# Fitting a Nanobody to a Charged, Aromatic Face of Iron Superoxide Dismutase

This site poses a mixed chemical problem. Lysines stand near greasy and aromatic side chains, acidic residues lie close to an arginine, and a loop exposes backbone that can hydrogen bond. A binder must match charges, cover the greasy patches and leave few polar groups unsatisfied, all at once.

The target is the iron form of superoxide dismutase, an enzyme that converts superoxide into oxygen and hydrogen peroxide. The binder is a nanobody, a single antibody domain that makes contact mainly through three loops, CDR1 to CDR3. All structures and binding outcomes described here were computed; none was measured.

Target sequence: MSFQLPQLPYAYNALEPHISKETLEFHHDKHHATYVNKLNGLVKGTEQEHKTLEELIKQKPTQAIYNNAAQAWNHAFYWKCMCGCGVKPSEQLIAKLTAAFGGLEEFKKKFTEKAVGHFGSGWCWLVEHDGKLEIIDTHDAVNPMTNGMKPLLTCDVWEHAYYIDTRNNRAAYLEHWWNVVNWKFVEEQL

Starting nanobody: QVQLQESGGGLVQAGGSLRLSCAASGSVYRIYDADWDRQAPGKQRELVATIVSNGEKVYADSVKGRFTISRDNAKNTVYLQMNSLKPEDTAVYYCNADIRRGPDSGFLYWGQGTQVTVSS

Numbering runs sequentially along each chain, not by an antibody scheme. In the starting model, the binder's CDR3 did most of the work. Its Arg100 and Arg101 paired with the target's Asp140 and Glu159, Phe107 lay among His31, His160 and Tyr163, and Leu108 covered His31, Thr34 and Tyr35. In CDR1, Asp35 formed a salt bridge with the target's Lys38. CDR2 and the framework covered Leu42 and Ala64.

Each variant below was built on the running best and compared with it.

## 1. Asn54 and Leu108

This variant put aspartate in place of Asn54 (CDR2) and aspartate in place of Leu108 (CDR3). Predicted affinity was lower, so the running best stayed as it was. Asn54 had only grazed the target's Gln63, whereas Leu108 had covered His31, Thr34 and Tyr35. The new model was too uncertain to show replacement contacts. A charged side chain probably suited Leu108's greasy contact surface poorly.

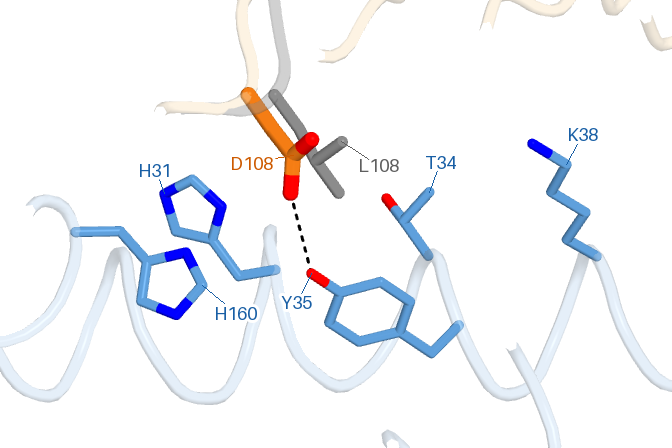
Aspartate in place of Leu108 near the target's His31, Thr34 and Tyr35, with the old side chain gray, the new one orange and target residues blue. Only one of the repeated predictions is pictured each time, with dashes for its possible hydrogen bonds; some don't hold up in repeat predictions, and the text doesn't count them.

## 2. Asp33 and Arg101

Here histidine stood in place of Asp33 (CDR1) and isoleucine in place of Arg101 (CDR3). The pair was strongly disfavored by the calculation and was dropped. Asp33 had hydrogen bonded to the target's Asn67, and Arg101 had paired with Glu159 while lying against Tyr163. No trustworthy new pose emerged. Isoleucine carries no charge to answer Glu159, a likely part of the loss.

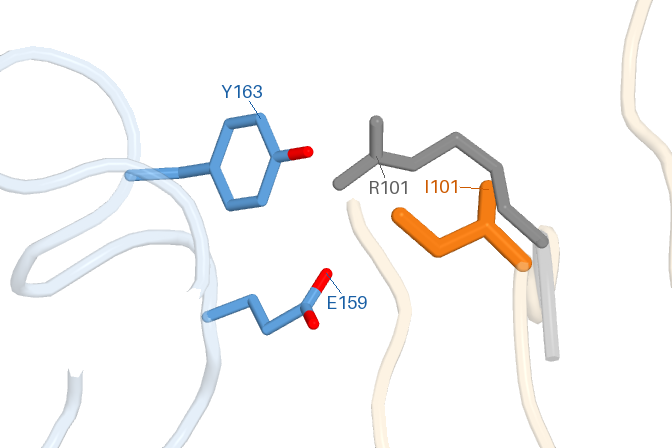
Isoleucine in place of Arg101, laid onto the earlier design's pose beside the target's Glu159 and Tyr163.

## 3. Tyr32, Asp104 and Phe107

The mutations were proline in place of Tyr32 (CDR1), with arginine in place of Asp104 and leucine in place of Phe107 (both CDR3). Together they were expected to reduce affinity, and none was kept. Tyr32 had made only slight contact with the target's Asp140, and Pro32 made none that lasted. Arg104 left behind Asp104's repulsion from Glu159 and hydrogen bonded to the backbone of Val116, but now sat near the like-charged Arg170. Leu107 kept Glu159 and His160 but lost His31 and Tyr163, perhaps because it is smaller and not aromatic.

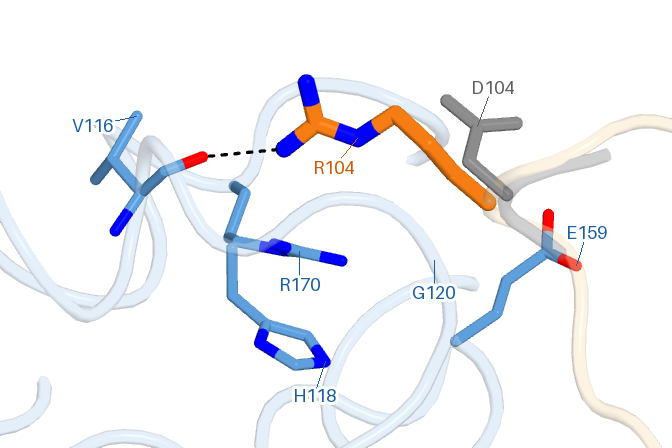
Arginine in place of Asp104 near the target's Val116, Gly120, Glu159 and Arg170.

## 4. Asp98, Arg101 and Phe107

This variant carried three CDR3 mutations: asparagine in place of Asp98, threonine in place of Arg101 and tyrosine in place of Phe107. Predicted binding was greatly reduced, and the running best did not change. Asp98 had barely met the target's Trp158, while Arg101 had held Glu159 and Phe107 had filled the space around His31, His160 and Tyr163. The new arrangement could not be placed reliably. Losing Arg101's positive charge may have contributed, but the effects cannot be separated.

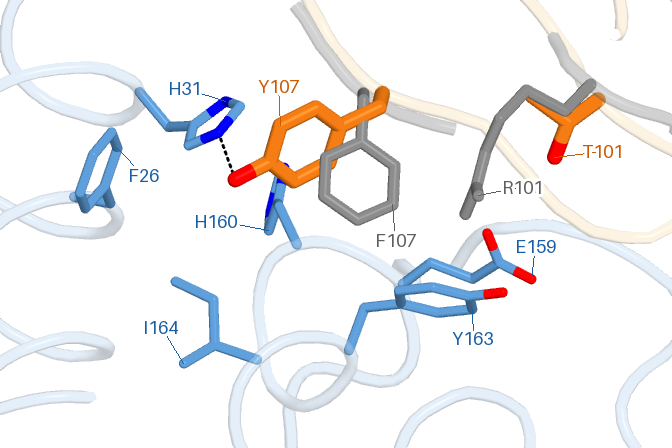
Tyrosine in place of Phe107 and threonine in place of Arg101 near the target's His31, Glu159, His160 and Tyr163.

## 5. Arg100 and Leu108

Lysine went in place of Arg100 and threonine in place of Leu108, both in CDR3. The calculation heavily disfavored the change, and neither mutation was retained. Arg100 had formed a salt bridge with the target's Asp140, and Leu108 had covered His31, Thr34 and Tyr35. The new contacts could not be read with confidence. Since lysine keeps the positive charge, threonine's smaller, more polar side chain is one plausible cause, though not an isolated one.

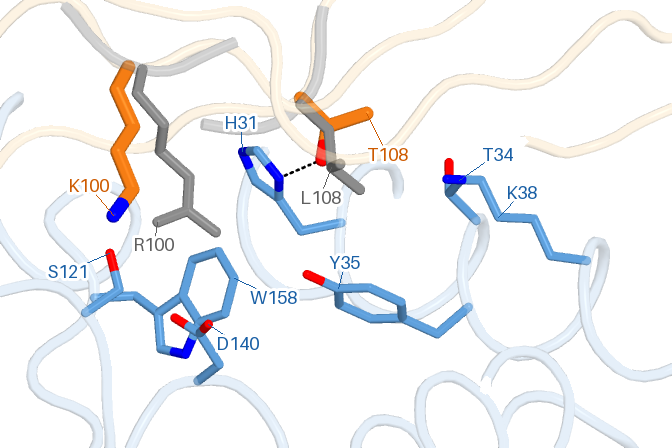
Threonine in place of Leu108 and lysine in place of Arg100 near the target's His31, Tyr35 and Asp140.

## 6. Gly102 and Phe107

Also in CDR3, this variant had arginine in place of Gly102 and threonine in place of Phe107. The pair was expected to enhance affinity by a large margin, and both mutations were carried forward. Gly102 had made no lasting contact; Arg102 now came lightly against the target's Glu159. Thr107 gave up Tyr163 but stayed against His31, Glu159 and His160 and added a hydrogen bond to His160. Asp104 moved away from Glu159 and paired backbone to backbone with Ser121. A small polar residue may suit the space beside His160 better than a bulky ring.

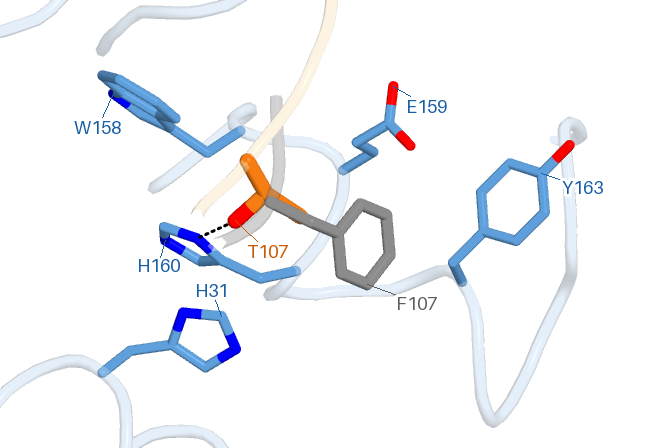
Threonine in place of Phe107 near the target's His31, Glu159, His160 and Tyr163.

## 7. Ser105 and Leu108

Arginine in place of Ser105 and phenylalanine in place of Leu108 made up this CDR3 variant. Predicted affinity was much lower, and the running best stood. Arg105 rested on the target's Glu159 but came near Arg170, whose like charge probably repelled it. Phe108 kept Thr34 but exchanged Tyr35 for Lys38. Elsewhere, Asn96 lost its hydrogen bond to Lys38 and Asp104 its backbone link to Ser121.

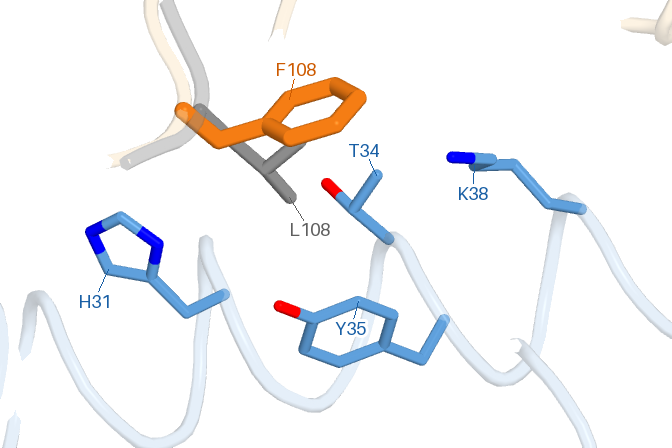
Phenylalanine in place of Leu108 near the target's Thr34, Tyr35 and Lys38.

## 8. Arg102, Asp104 and Thr107

In CDR3 again, serine was placed in place of Arg102, asparagine in place of Asp104 and phenylalanine in place of Thr107. Predicted binding was reduced, so all three were discarded. Ser102 lost the light touch on the target's Glu159. Asn104 hydrogen bonded to the backbone of Gly120, but the backbone pairing with Ser121 disappeared. Phe107 regained Tyr163 at the cost of the hydrogen bond to His160, which its nonpolar ring cannot make in threonine's way.

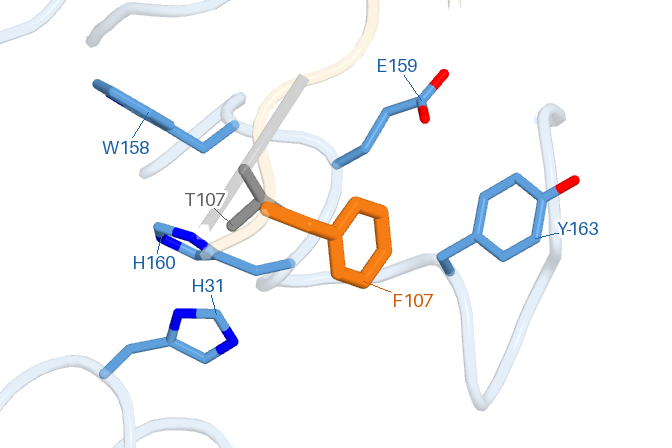
Phenylalanine in place of Thr107 near the target's His31, Glu159, His160 and Tyr163.

## 9. Glu56, Asp104 and Ser105

Methionine was introduced in place of Glu56 (CDR2), histidine in place of Asp104 and asparagine in place of Ser105 (both CDR3). The combination was expected to reduce affinity severely and was set aside. Glu56 had hydrogen bonded to the backbone of the target's Gln63; Met56, lacking a comparable polar group, only brushed Ala64. His104 kept the backbone pairing with Ser121 and reached Phe119, and Asn105 hydrogen bonded to Glu159. These gains do not explain the size of the drop.

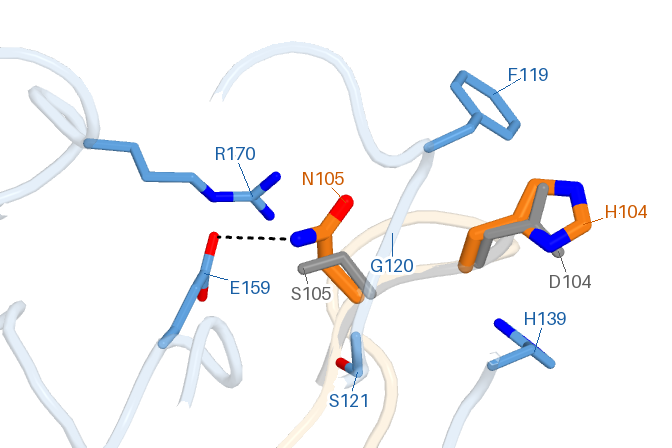
Histidine in place of Asp104 and asparagine in place of Ser105 near the target's Phe119, Gly120, Ser121 and Glu159.

## 10. Asp35, Val58 and Ser105

This variant used tryptophan in place of Asp35 (CDR1), tryptophan in place of Val58 (CDR2) and asparagine in place of Ser105 (CDR3). It was strongly disfavored by the calculation, leaving the running best intact. Asp35 had paired with the target's Lys38, Val58 had covered Leu42, and Ser105 had lightly met Gly120, Ser121 and Glu159. The new pose was not dependable. Tryptophan is bulky and uncharged, so it probably replaced Asp35 badly opposite a lysine.

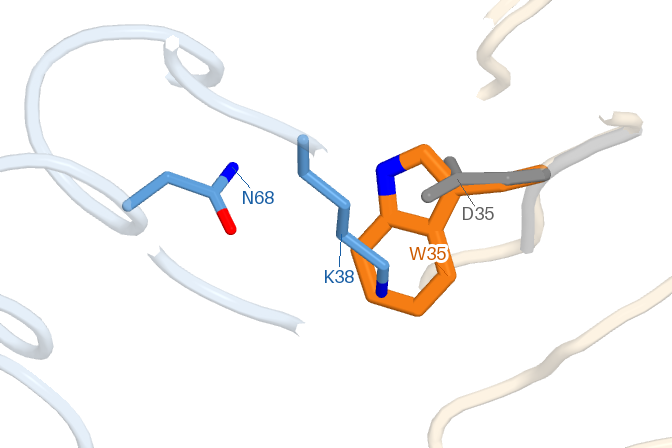
Tryptophan in place of Asp35, laid onto the earlier design's pose beside the target's Lys38.

## 11. Asp104 and Ser105

Two neighboring CDR3 mutations were combined: asparagine in place of Asp104 and tyrosine in place of Ser105. Predicted affinity was higher, and both entered the running best. Asn104 kept the backbone pairing with the target's Ser121 and settled against Phe119 and His139. Tyr105 turned a light touch into broad contact with Phe119, Gly120 and Glu159, plus a hydrogen bond to the backbone of Gly120. Tyrosine's aromatic ring and polar hydroxyl plausibly suit this mixed loop.

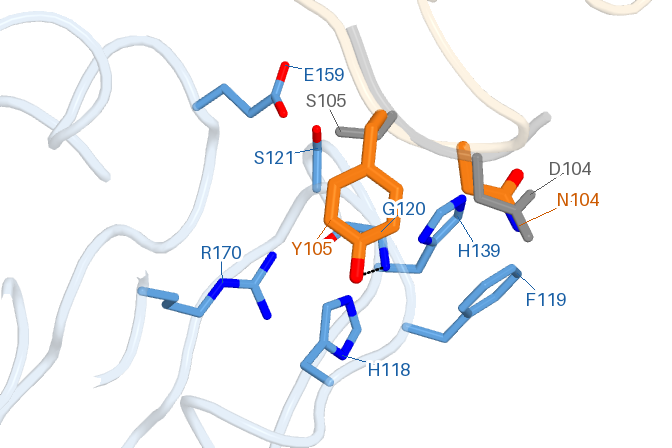
Asparagine in place of Asp104 and tyrosine in place of Ser105 near the target's Phe119, Gly120, Ser121 and His139.

## 12. Val28 and Asn96

Isoleucine stood in place of Val28 (CDR1) and aspartate in place of Asn96 (CDR3). Predicted binding was essentially unchanged, and neither mutation was adopted. Residue 28 had no lasting target contact before or after. Asp96 exchanged a hydrogen bond to the target's Lys38 for a salt bridge, but Thr107 lost its contacts with His31 and His160. The two effects may have canceled.

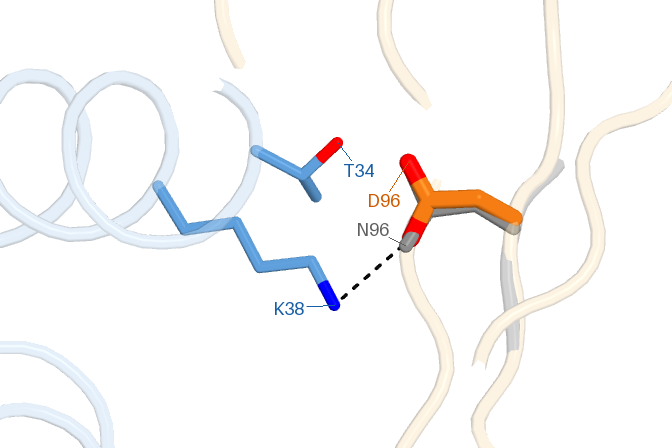
Aspartate in place of Asn96 near the target's Thr34 and Lys38.

## 13. Val52 and Asp98

The mutations were tyrosine in place of Val52 (CDR2) and tryptophan in place of Asp98 (CDR3). Predicted affinity fell sharply, and the running best was kept. Val52 had covered the target's Ala64, and Asp98 had scarcely touched Trp158. The variant's contacts could not be modeled reliably. Both new side chains are much larger, so crowding is a reasonable suspicion.

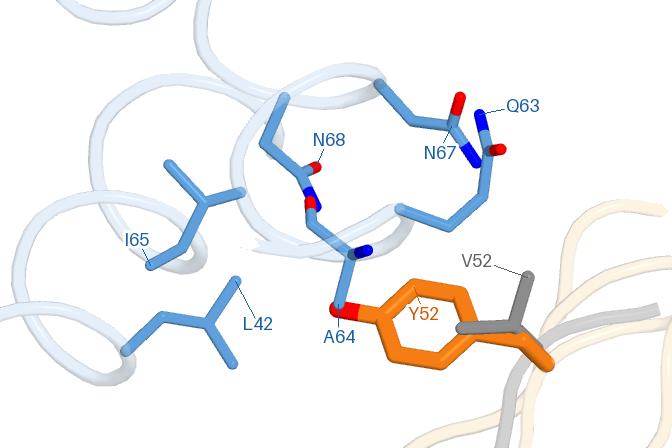
Tyrosine in place of Val52, laid onto the earlier design's pose near the target's Leu42, Gln63 and Ala64.

## 14. Val52 and Asn96

This time isoleucine was put in place of Val52 (CDR2) and serine in place of Asn96 (CDR3). The calculation saw no meaningful difference, so neither was taken up. Ile52 kept the target's Ala64 and added Gln63, as a slightly larger greasy residue might. Ser96 only grazed Lys38, where Asn96 had hydrogen bonded, and Thr107 lost some contact with His160.

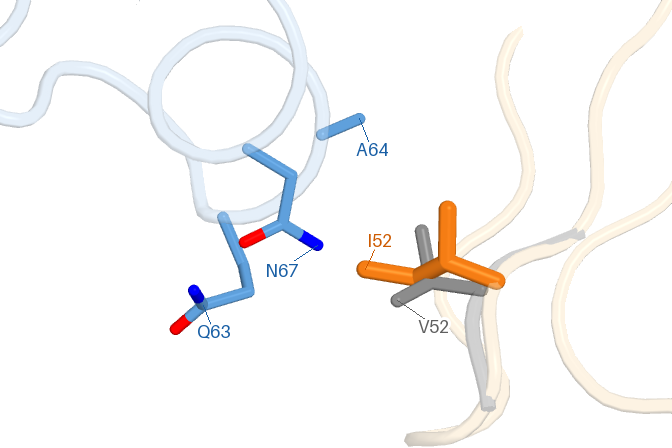
Isoleucine in place of Val52 near the target's Gln63 and Ala64.

## 15. Lys57, Asn96 and Asn104

Isoleucine was set in place of Lys57 (CDR2), aspartate in place of Asn96 and arginine in place of Asn104 (both CDR3). Together they were expected to enhance affinity, and all three were carried forward. Residue 57 made no lasting contact in either form. Asp96 formed a salt bridge with the target's Lys38. Arg104 kept Phe119, His139 and the backbone pairing with Ser121, while its side chain added hydrogen bonds to His139 and the backbone of Phe119. Arginine's length and several polar groups may explain that reach.

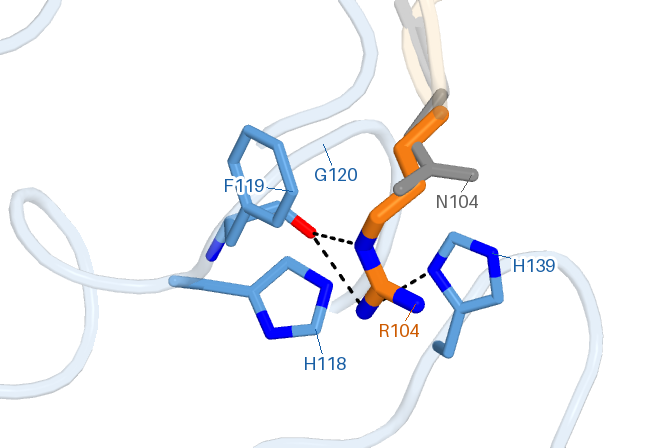
Arginine in place of Asn104 near the target's Phe119, Gly120 and His139.

## 16. Asp35, Arg101 and Arg102

The variant had proline in place of Asp35 (CDR1), asparagine in place of Arg101 and serine in place of Arg102 (both CDR3). Predicted binding was greatly reduced, and none of the three was kept. Pro35 still lay against the target's Lys38, and Asn101 touched Glu159 only lightly. Ser102 could not replace Arg102's salt bridge with Glu159, a probable contributor. Asp96 also lost its salt bridge with Lys38, keeping only a hydrogen bond from its backbone.

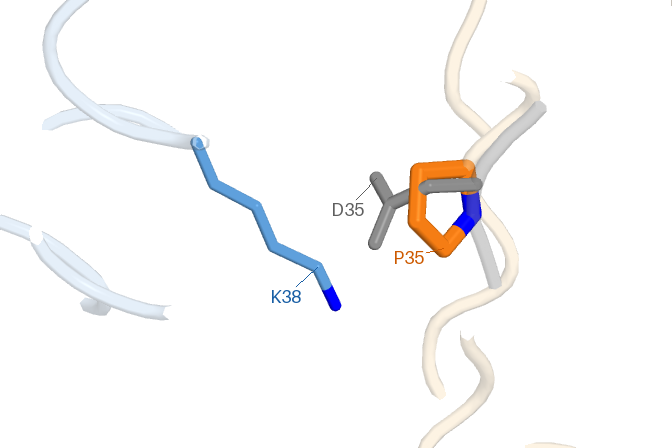
Proline in place of Asp35 beside the target's Lys38.

## What this target wants from a binder

The running best after the last comparison was variant 15, with a predicted affinity far higher than the starting design's.

Final nanobody: QVQLQESGGGLVQAGGSLRLSCAASGSVYRIYDADWDRQAPGKQRELVATIVSNGEIVYADSVKGRFTISRDNAKNTVYLQMNSLKPEDTAVYYCDADIRRRPRYGTLYWGQGTQVTVSS

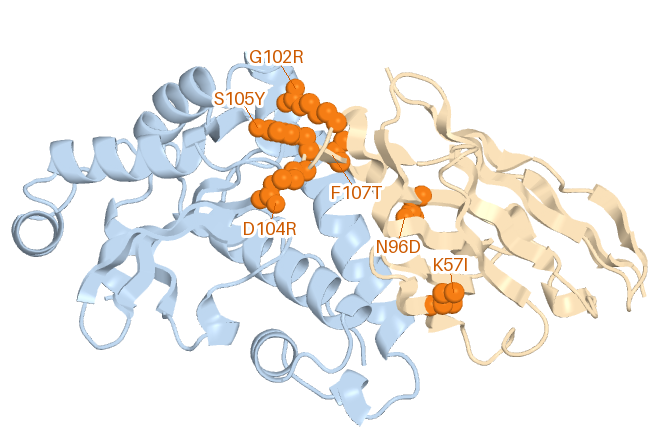
The whole final complex, with the target pale blue, the binder pale orange and the side chains that differ from the start shown as orange spheres.

The predictions favor a CDR3 that answers each part of the site in kind. Near the target's Glu159 and Asp140, they favor arginines at 100, 101 and 102; every variant that removed one scored lower, though always alongside other mutations. Opposite Lys38, acidic residues at 35 and 96 fit the charge, but position 96 also tolerated asparagine and serine.

Position 108 favors leucine against His31, Thr34 and Tyr35: aspartate, threonine and phenylalanine all appeared in weaker predicted binders. Position 107 favors small, polar threonine beside His160 over phenylalanine, leucine or tyrosine, again without a test in isolation.

At the loop around Phe119 and Gly120, tyrosine at 105 is favored, while arginine and asparagine there came with large predicted losses. Position 104 depends on its surroundings: arginine accompanied a loss in the early design and a gain once Tyr105 and Thr107 were present.

In CDR2, position 52 favors a compact greasy residue, valine or isoleucine, and Glu56 is worth keeping for its link to Gln63. The predictions advise against bulky aromatics at 35, 52 and 58, charge in the greasy contact at 108, and extra positive charge near Arg170 unless it finds partners of its own.